The starting design was a 79-residue helical minibinder that lay against an FCP1 homology domain-containing protein from Candidatus Curtissbacteria. Helix 1 made most of the contact, running across a surface formed largely of target loops, and helix 4 added a small patch alongside. All structures and changes in binding described here were predicted by a computational model, not measured.

Target sequence: MKALPKNIYIDIDGVILTKGGVPAQHLDKFLTYILSKYSVFWLTSRCHGDSKYTIKYLSQFLLPDSLSLAGKIKPTDFRLDKTEAIDFGKKFFWLDDELFASEVNTLREHDKYDSWIEVNLIKNPHQLIHLINNKLCL

Starting binder: SRERREEMLRKLRKLAGRLRSRLEAEGIDGDISEANLEAVAEAHDRAVEAGEPIDPEVLASVLQNPNMAPILRALGLIP

Here is the predicted structure of the unmutated complex.
């Protein structure tokens, strides 16, 4: 049996929230699933090593049940490049709508570019449930 | 082209927002001027159109603000 990814790193903007602060479709089912199967970490400029800031921000947009799920996601810290906060010694998925050139280069240097899952909720509003069924369920 | 300049400016603004957010969380003033971001986007567009490196005088001027260097590196515009 192949080793399962151990970590999921997840952005807020474009993944959890769409434009205008609208929660992604299927968010509660998605968070429930990934929290049950993976170690889940924020990888967002809205965290800075303390998930209290992240949860305060999300409280403006998420209903209480969704916010409770989000509260279980672990913090990370990075200055500018999100790859600073990734544990490259473990298999992982990184859910994000856009990577910058430096982040792509770092993933390629570690042979981990395929660990990035591009999320585009504008083109695929149901993507989070598709990911459960097609990528994350193993 | 206008499309190229606007796309680069969008990326510059996103990275400036990340850095500003980080610096503010650390209690540091994250001064990053919009004029510097626009100057980089314009110089990049001109450089691509001409098939030349970005104008080093523009880069030197922008880099007088130390907050600009990590932004430019993240985009691959400087080493």
């Amino acid at each position: 049996m192949k080793a399962l990814p151990k970590n999921i790193y997840i952005d807020i903007d474009g993944v959890i929230l769409t434009k205008g602060g609208v929660p992604a479709q299927h968010l509660d089912k998605f968070l429930t699933y990934i929290l049950s199967k993976y170690s889940v970490f924020w990888l967002t400029s809205r965290c800075h090593g303390d998930s209290k800031y992240t949860i305060k921000y999300l409280s403006q947009f998420l209903l209480p049940d969704s916010l409770s799920l989000a509260g279980k996601i672990k913090p990370t810290d990075f200055r500018l490049d999100k790859t600073e906060a990734i544990d490259f010694g473990k298999k992982f998925f990184w859910l994000d709508d856009e990577l910058f050139a430096s982040e792509v280069n770092t993933l390629r240097e570690h042979d981990k570019y395929d660990s990035w899952i591009e999320v585009n909720l504008i083109k695929n509003p149901h993507q989070l449930i598709h990911l459960i069924n097609n990528k994350l369920c193993l | 082209s206008r499309e190229r300049r606007e796309e680069m400016l969008r990326k510059l603004r996103k990275l400036a927002g990340r850095l500003r957010s980080r610096l503010e969380a650390e209690g540091i003033d994250g001064d990053i001027s919009e004029a510097n971001l626009e100057a980089v986007a314009e110089a990049h567009d001109r450089a691509v159109e001409a098939g030349e490196p970005i104008d080093p005088e523009v880069l030197a001027s922008v880099l007088q603000n130390p907050n600009m260097a990590p932004i430019l590196r993240a985009l691959g515009l400087i080493p």

On helix 1, the binder's R10 and K14 formed salt bridges with target E98, while its K11, K14 and L15 gathered around target F100. Binder R18 reached between target L80, K82 and F100 to pair with E103. Further along, binder S21, R22 and A25 met target H48, and R22 also paired with target D77. On helix 4, A74 hydrogen-bonded to target S102 and L75 leaned on target F100.

The first candidate swapped L to A at position 15 and R to Q at position 22, and it ranked better. The smaller A15 stayed against target F100 but let go of L80, while binder A74 settled onto both and binder K11 and L75 left F100. Q22 traded the salt bridge to target D77 for a hydrogen bond to H48, and no longer put a positive charge beside target R79. Less repulsion or a closer fit of helix 4 may have helped, but neither swap could be credited alone. Both were carried forward.

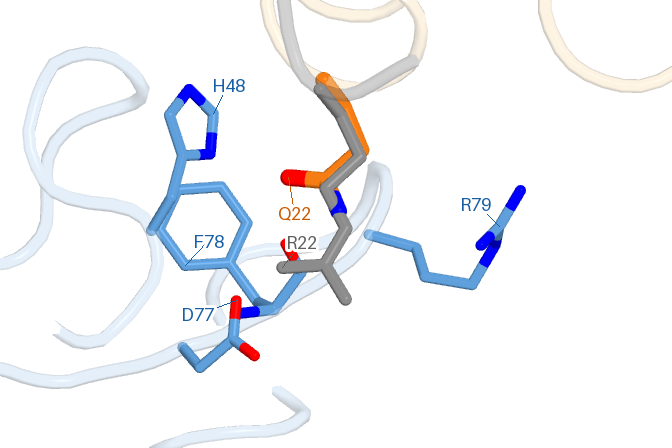
R to Q at position 22, with the old side chain in gray, the new one in orange, and target H48, D77, F78 and R79 in blue. Each close-up shows one of several predicted models, with close polar atoms joined by dashes; the discussion ignores those that don't recur across predictions.

Combining K to R at position 14 with S to D at position 21 ranked far worse than the best design so far. The binder adopted a different pose. R14 abandoned the lysine's salt bridges to target D97 and E98 and moved to the site by L80 and E103 that binder R18 had used. D21 still bonded to target H48 but lost the serine's hydrogen bond to the S45 backbone. Either swap could have driven the shift, and neither was kept.

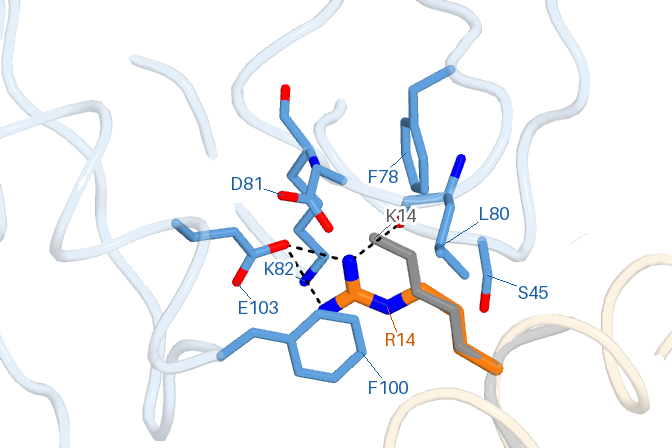
K to R at position 14, with the old binder laid onto the new pose, near target L80, K82, F100 and E103.

With A to W at position 74, the design ranked far worse. Tryptophan kept the backbone hydrogen bonds to target A101 and S102 and added a bond to D81. However, binder K14 came off target F100, binder R18 stopped packing against target L80, and binder Q22 lost its bond to target H48. The bulky ring probably disturbed the seating of helix 1.

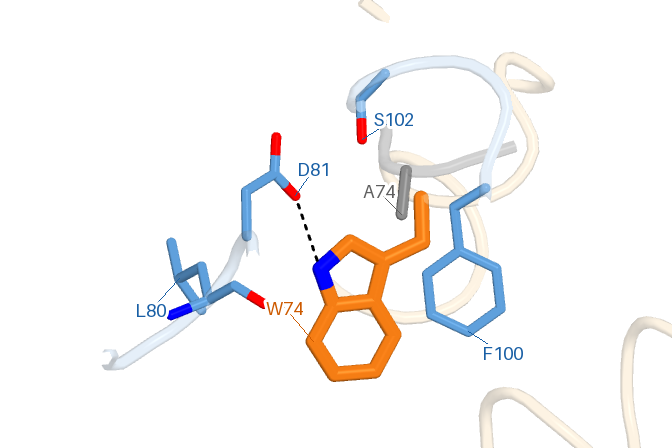
A to W at position 74, beside target L80, D81, F100 and S102.

Swapping Q to F at position 22 ranked better. The glutamine's contacts with target H48 disappeared, leaving the phenyl ring against target R79. Binder L75 returned to target F100, while binder E26 lost its salt bridge to R79. An aromatic ring can lie favorably along an arginine, which plausibly outweighed the lost polar contacts. F22 joined the best design so far.

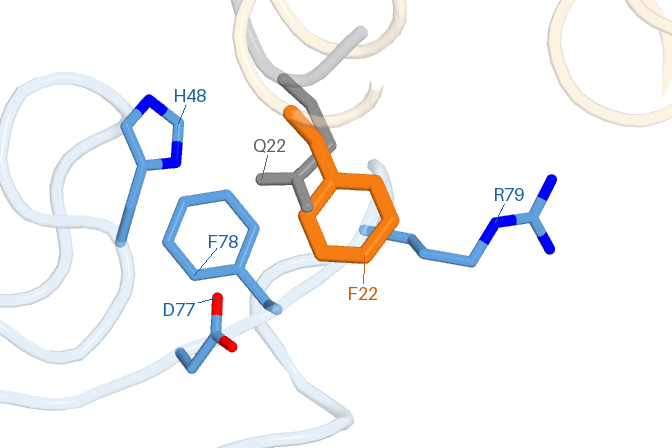
Q to F at position 22, beside target H48, D77, F78 and R79.

A candidate carrying S to V at position 21 and F to R at position 22 ranked worse. Valine touched target H48 but had no hydroxyl to bond with it or with the S45 backbone. R22 paired with target D77 and bonded to the F78 backbone, yet brought positive charge back beside R79, and binder L75 slipped off target F100. The cost may have come from the missing hydroxyl, the exchange of a ring for a charge, or both.

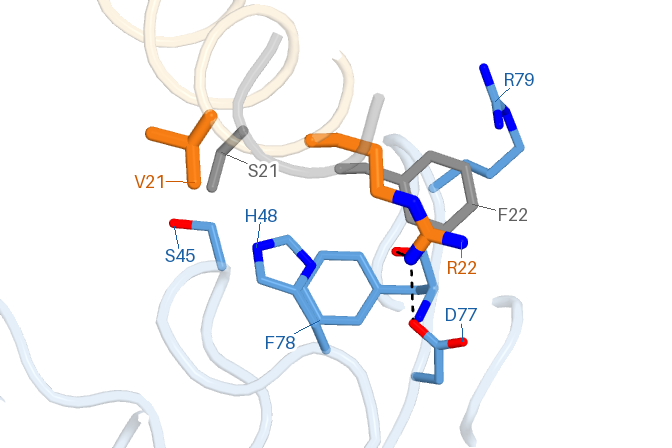
S to V at position 21 and F to R at position 22, with target S45, H48, D77, F78 and R79.

Changing R to L at position 18 ranked far worse. The arginine had lain against target F78, L80, K82 and F100, hydrogen-bonded to the L80 backbone and paired with E103. Leucine retained only the hydrophobic contact with L80 and F100. This site apparently needed arginine's reach and polar tip, despite the nearby positive charge of target K82.

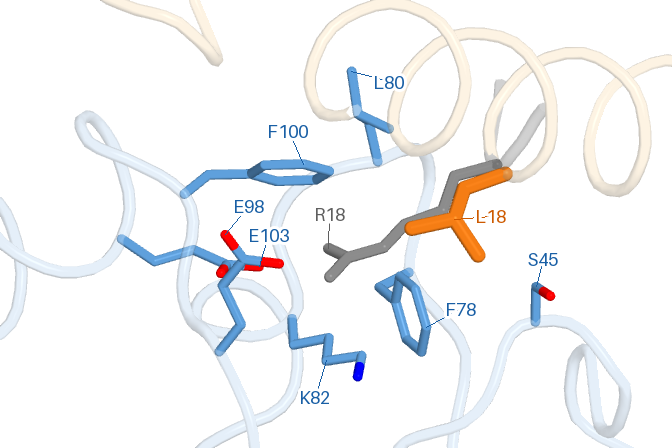
R to L at position 18, among target F78, L80, K82, F100 and E103.

Together, R to H at position 10 and K to Y at position 14 ranked far worse. Both original residues had formed salt bridges with target E98. H10 offered a hydrogen bond instead, and Y14 rested against E98 and F100. Helix 4 also lost packing against target L80 and F100. Removing the positive charges around E98 was a likely cause, though each swap's share was unknown.

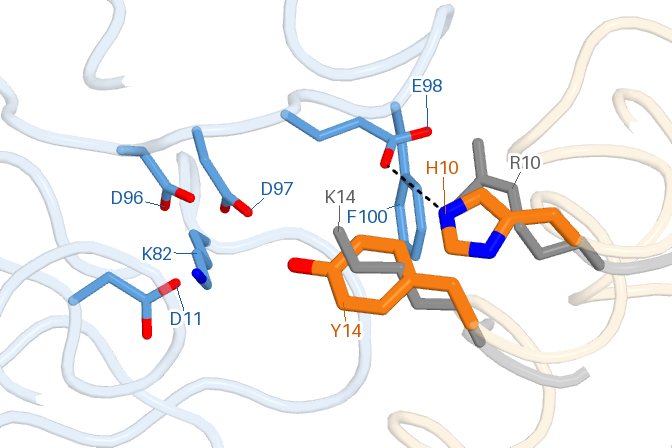
R to H at position 10 and K to Y at position 14, near target D97, E98 and F100.

The swap of A to F at position 25 ranked better. Alanine had touched only target H48, whereas phenylalanine reached Y53 as well, with the other contacts unchanged. The gain probably came from covering more of this aromatic patch, and F25 was carried forward.

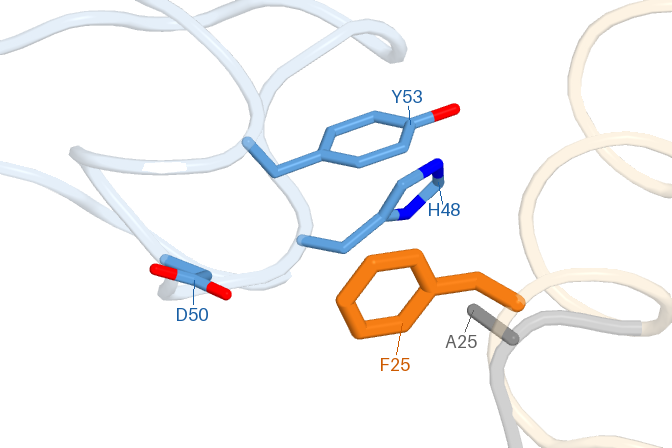
A to F at position 25, beside target H48, D50 and Y53.

Going from F to Y at position 22 left the ranking about level. Either ring lay against target R79, and the added hydroxyl found no steady partner, suggesting that the ring was what mattered. F22 stayed.

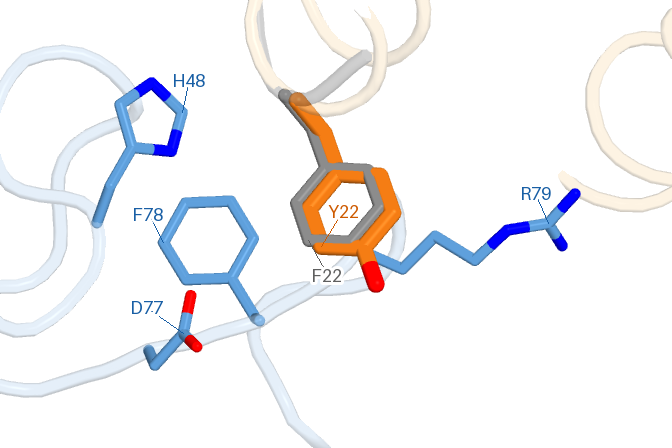
F to Y at position 22, with target H48, D77, F78 and R79.

The candidate with F to P at position 25 ranked far worse. The packing against target H48 and Y53 vanished, and proline made no lasting contact in its place. Proline also lacks the backbone NH that a helix uses for hydrogen bonding, so it may have distorted this end of helix 1.

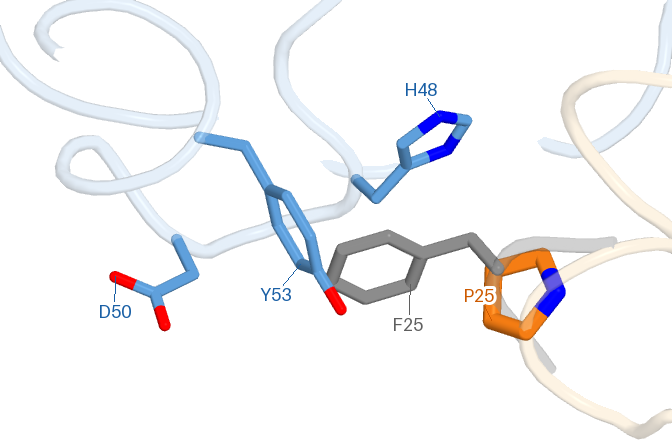
F to P at position 25, near target H48, D50 and Y53.

Swapping F to I at position 25 ranked worse. Isoleucine still touched target H48 and Y53, and binder R18 gained contact with target S45, so the contacts alone did not explain the drop. A flat ring may have fitted the patch more closely than a branched side chain.

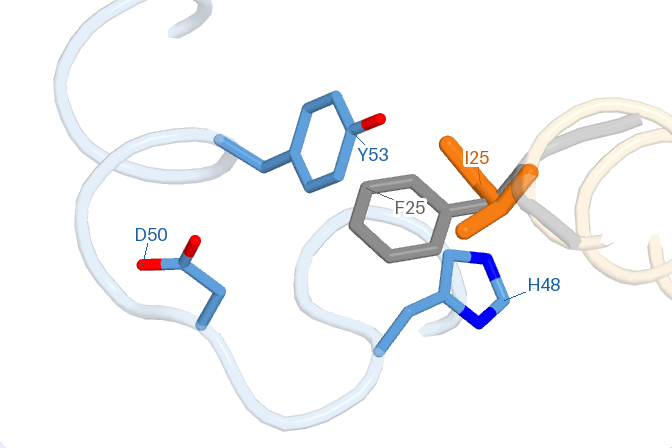
F to I at position 25, with target H48, D50 and Y53.

Pairing S to D at position 21 with L to F at position 75 ranked worse. D21 hydrogen-bonded to target S45, but the serine's bonds to the S45 backbone and H48 were gone. F75 sat on target F100 just as leucine had. The loss of serine was a reasonable suspect, although the larger residue at 75 could also have contributed.

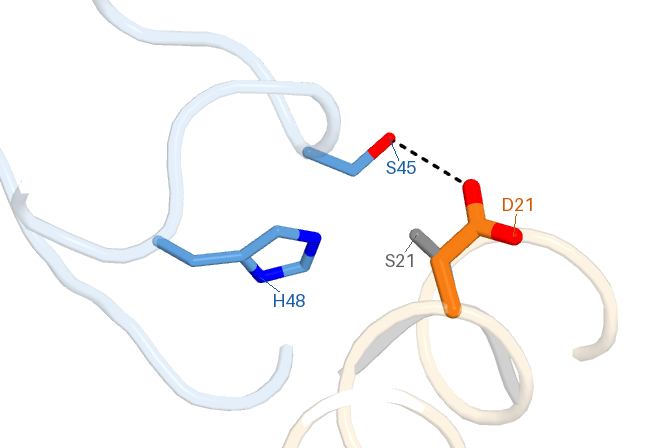
S to D at position 21, beside target S45 and H48.

After D to N at position 45, the design ranked about the same. This binder residue on helix 2 had no persistent contact with the target in either form, which probably explained why its charge mattered so little. The swap was not kept.

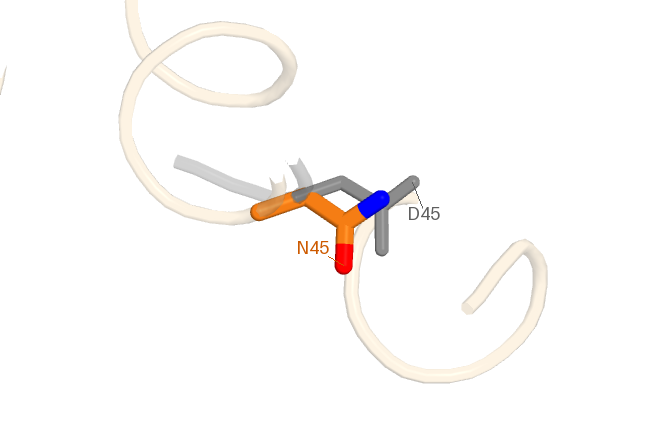
D to N at binder position 45, with no target residue close enough to draw.

The combination of R to W at position 18 and L to V at position 19 ranked far worse. Binder R18 had tied into the target's L80 backbone and E103, with binder L19 also resting on L80. The candidate could not be placed reliably on the target, so its new contacts were unknown. Losing arginine fitted the earlier leucine result, but valine's part could not be separated out.

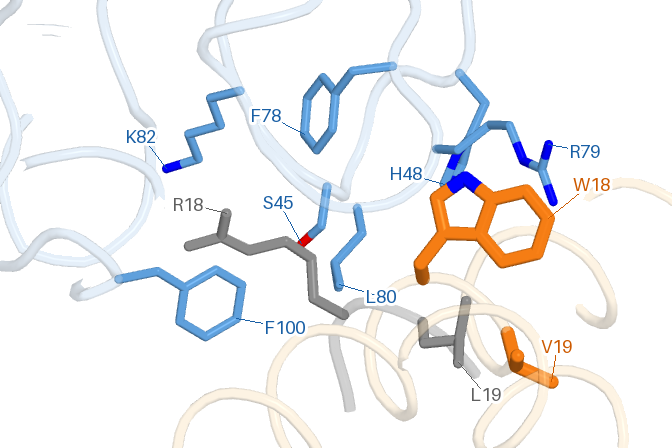
R to W at position 18 and L to V at position 19, with target F78, R79, L80, K82 and F100.

Changing R to S at position 73 made little difference to the ranking. Both versions of this helix 4 residue only grazed target S102, and a new contact between binder L19 and target R79 brought no evident benefit. R73 remained.

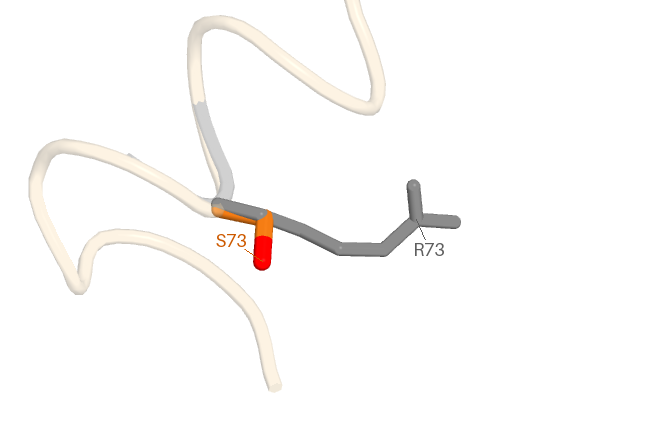
R to S at position 73, with no target residue near enough to be shown.

With F to Q at position 25 and A to Y at position 74, the candidate ranked far worse. Previously, F25 had covered target H48 and Y53, and A74 had sat against target F100 while bonding to the A101 and S102 backbone. No trustworthy arrangement emerged for the new complex. Losing one ring and crowding another into position 74 would both fit earlier results, but that was only an inference.

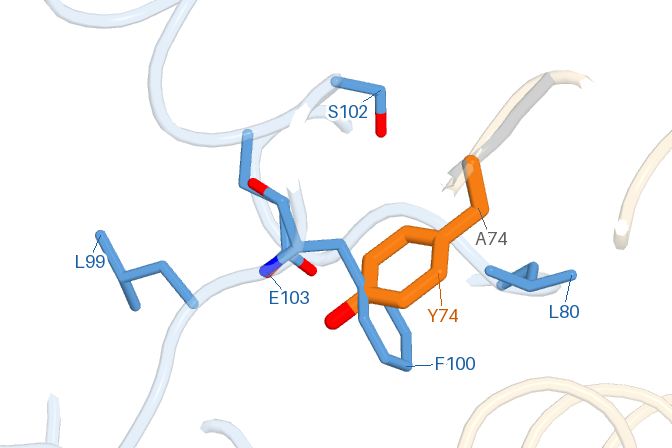
A to Y at position 74, with the variant laid onto the earlier design's pose, near target L80, F100, S102 and E103.

The swap of F to R at position 25 ranked worse. Arginine stayed against target H48, bonded to its backbone and formed a salt bridge with D77. It gave up target Y53, however, and binder S21 lost its bond to the target's S45 backbone. The new polar contacts apparently did not repay those losses.

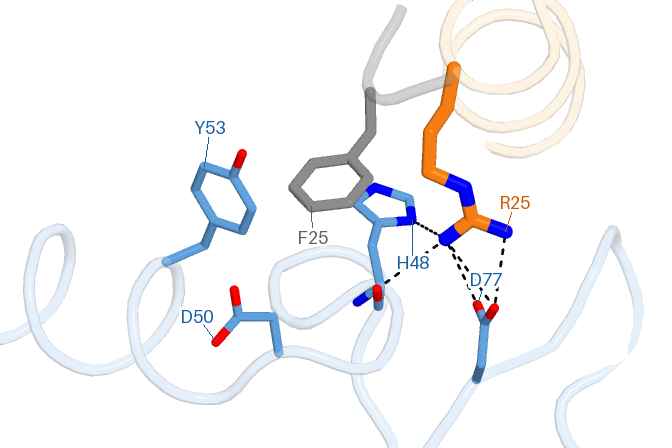
F to R at position 25, beside target H48, D50, Y53 and D77.

A candidate with G to Y at position 76 ranked about even with the best design so far. This loop glycine had only brushed target A101, whereas tyrosine lay against A101, S102 and N105 and hydrogen-bonded to N105. The contacts did not explain the lack of gain, though losing glycine's backbone freedom may have offset them. G76 was retained.

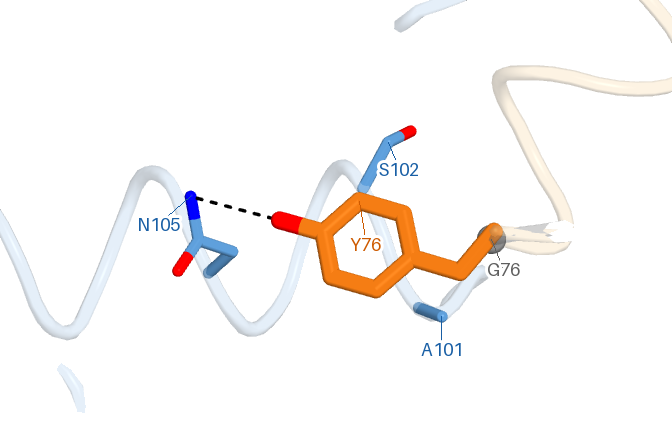
G to Y at position 76, with target A101, S102 and N105.

The best design overall carried L to A at position 15, R to F at position 22 (by way of Q) and A to F at position 25. It ranked far better than the start, and its interface was predicted with confidence.

Final binder: SRERREEMLRKLRKAAGRLRSFLEFEGIDGDISEANLEAVAEAHDRAVEAGEPIDPEVLASVLQNPNMAPILRALGLIP

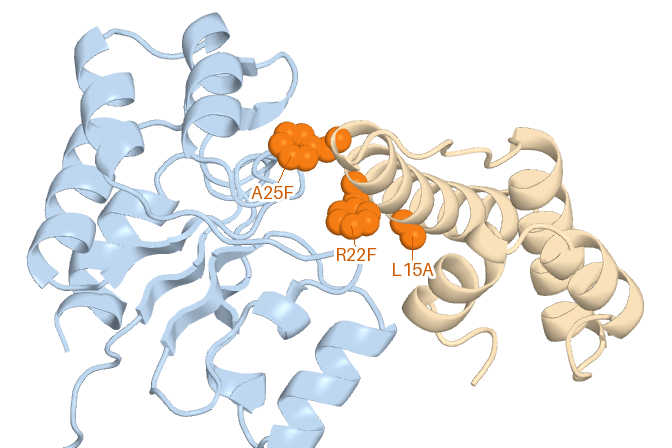
The whole final complex, with the target in pale blue, the binder in pale orange and the side chains that differ from the start as orange spheres.

Against this target, the predictions favored an arginine at binder position 18, long enough to lie across target L80 and F100 and pair with E103. They favored aromatic rings further along helix 1: F or Y at 22 against target R79, and F at 25 over target H48 and Y53. Positive residues at 10 and 14 near target E98, alanine at 15 against F100, and serine at 21 bonding to S45 and H48 also belonged to the favored pattern, though that evidence came only from paired swaps. On helix 4, a small residue at 74 suited the close backbone contact with target A101 and S102.

The predictions argued against replacing R18, adding bulk at 74, or exchanging the ring at 25 for proline, isoleucine or arginine, while the swaps tried at binder positions 45, 73 and 76 were tolerated without gain. An extra hydrogen bond or salt bridge did not reliably improve predicted binding, especially when it came at the expense of existing packing.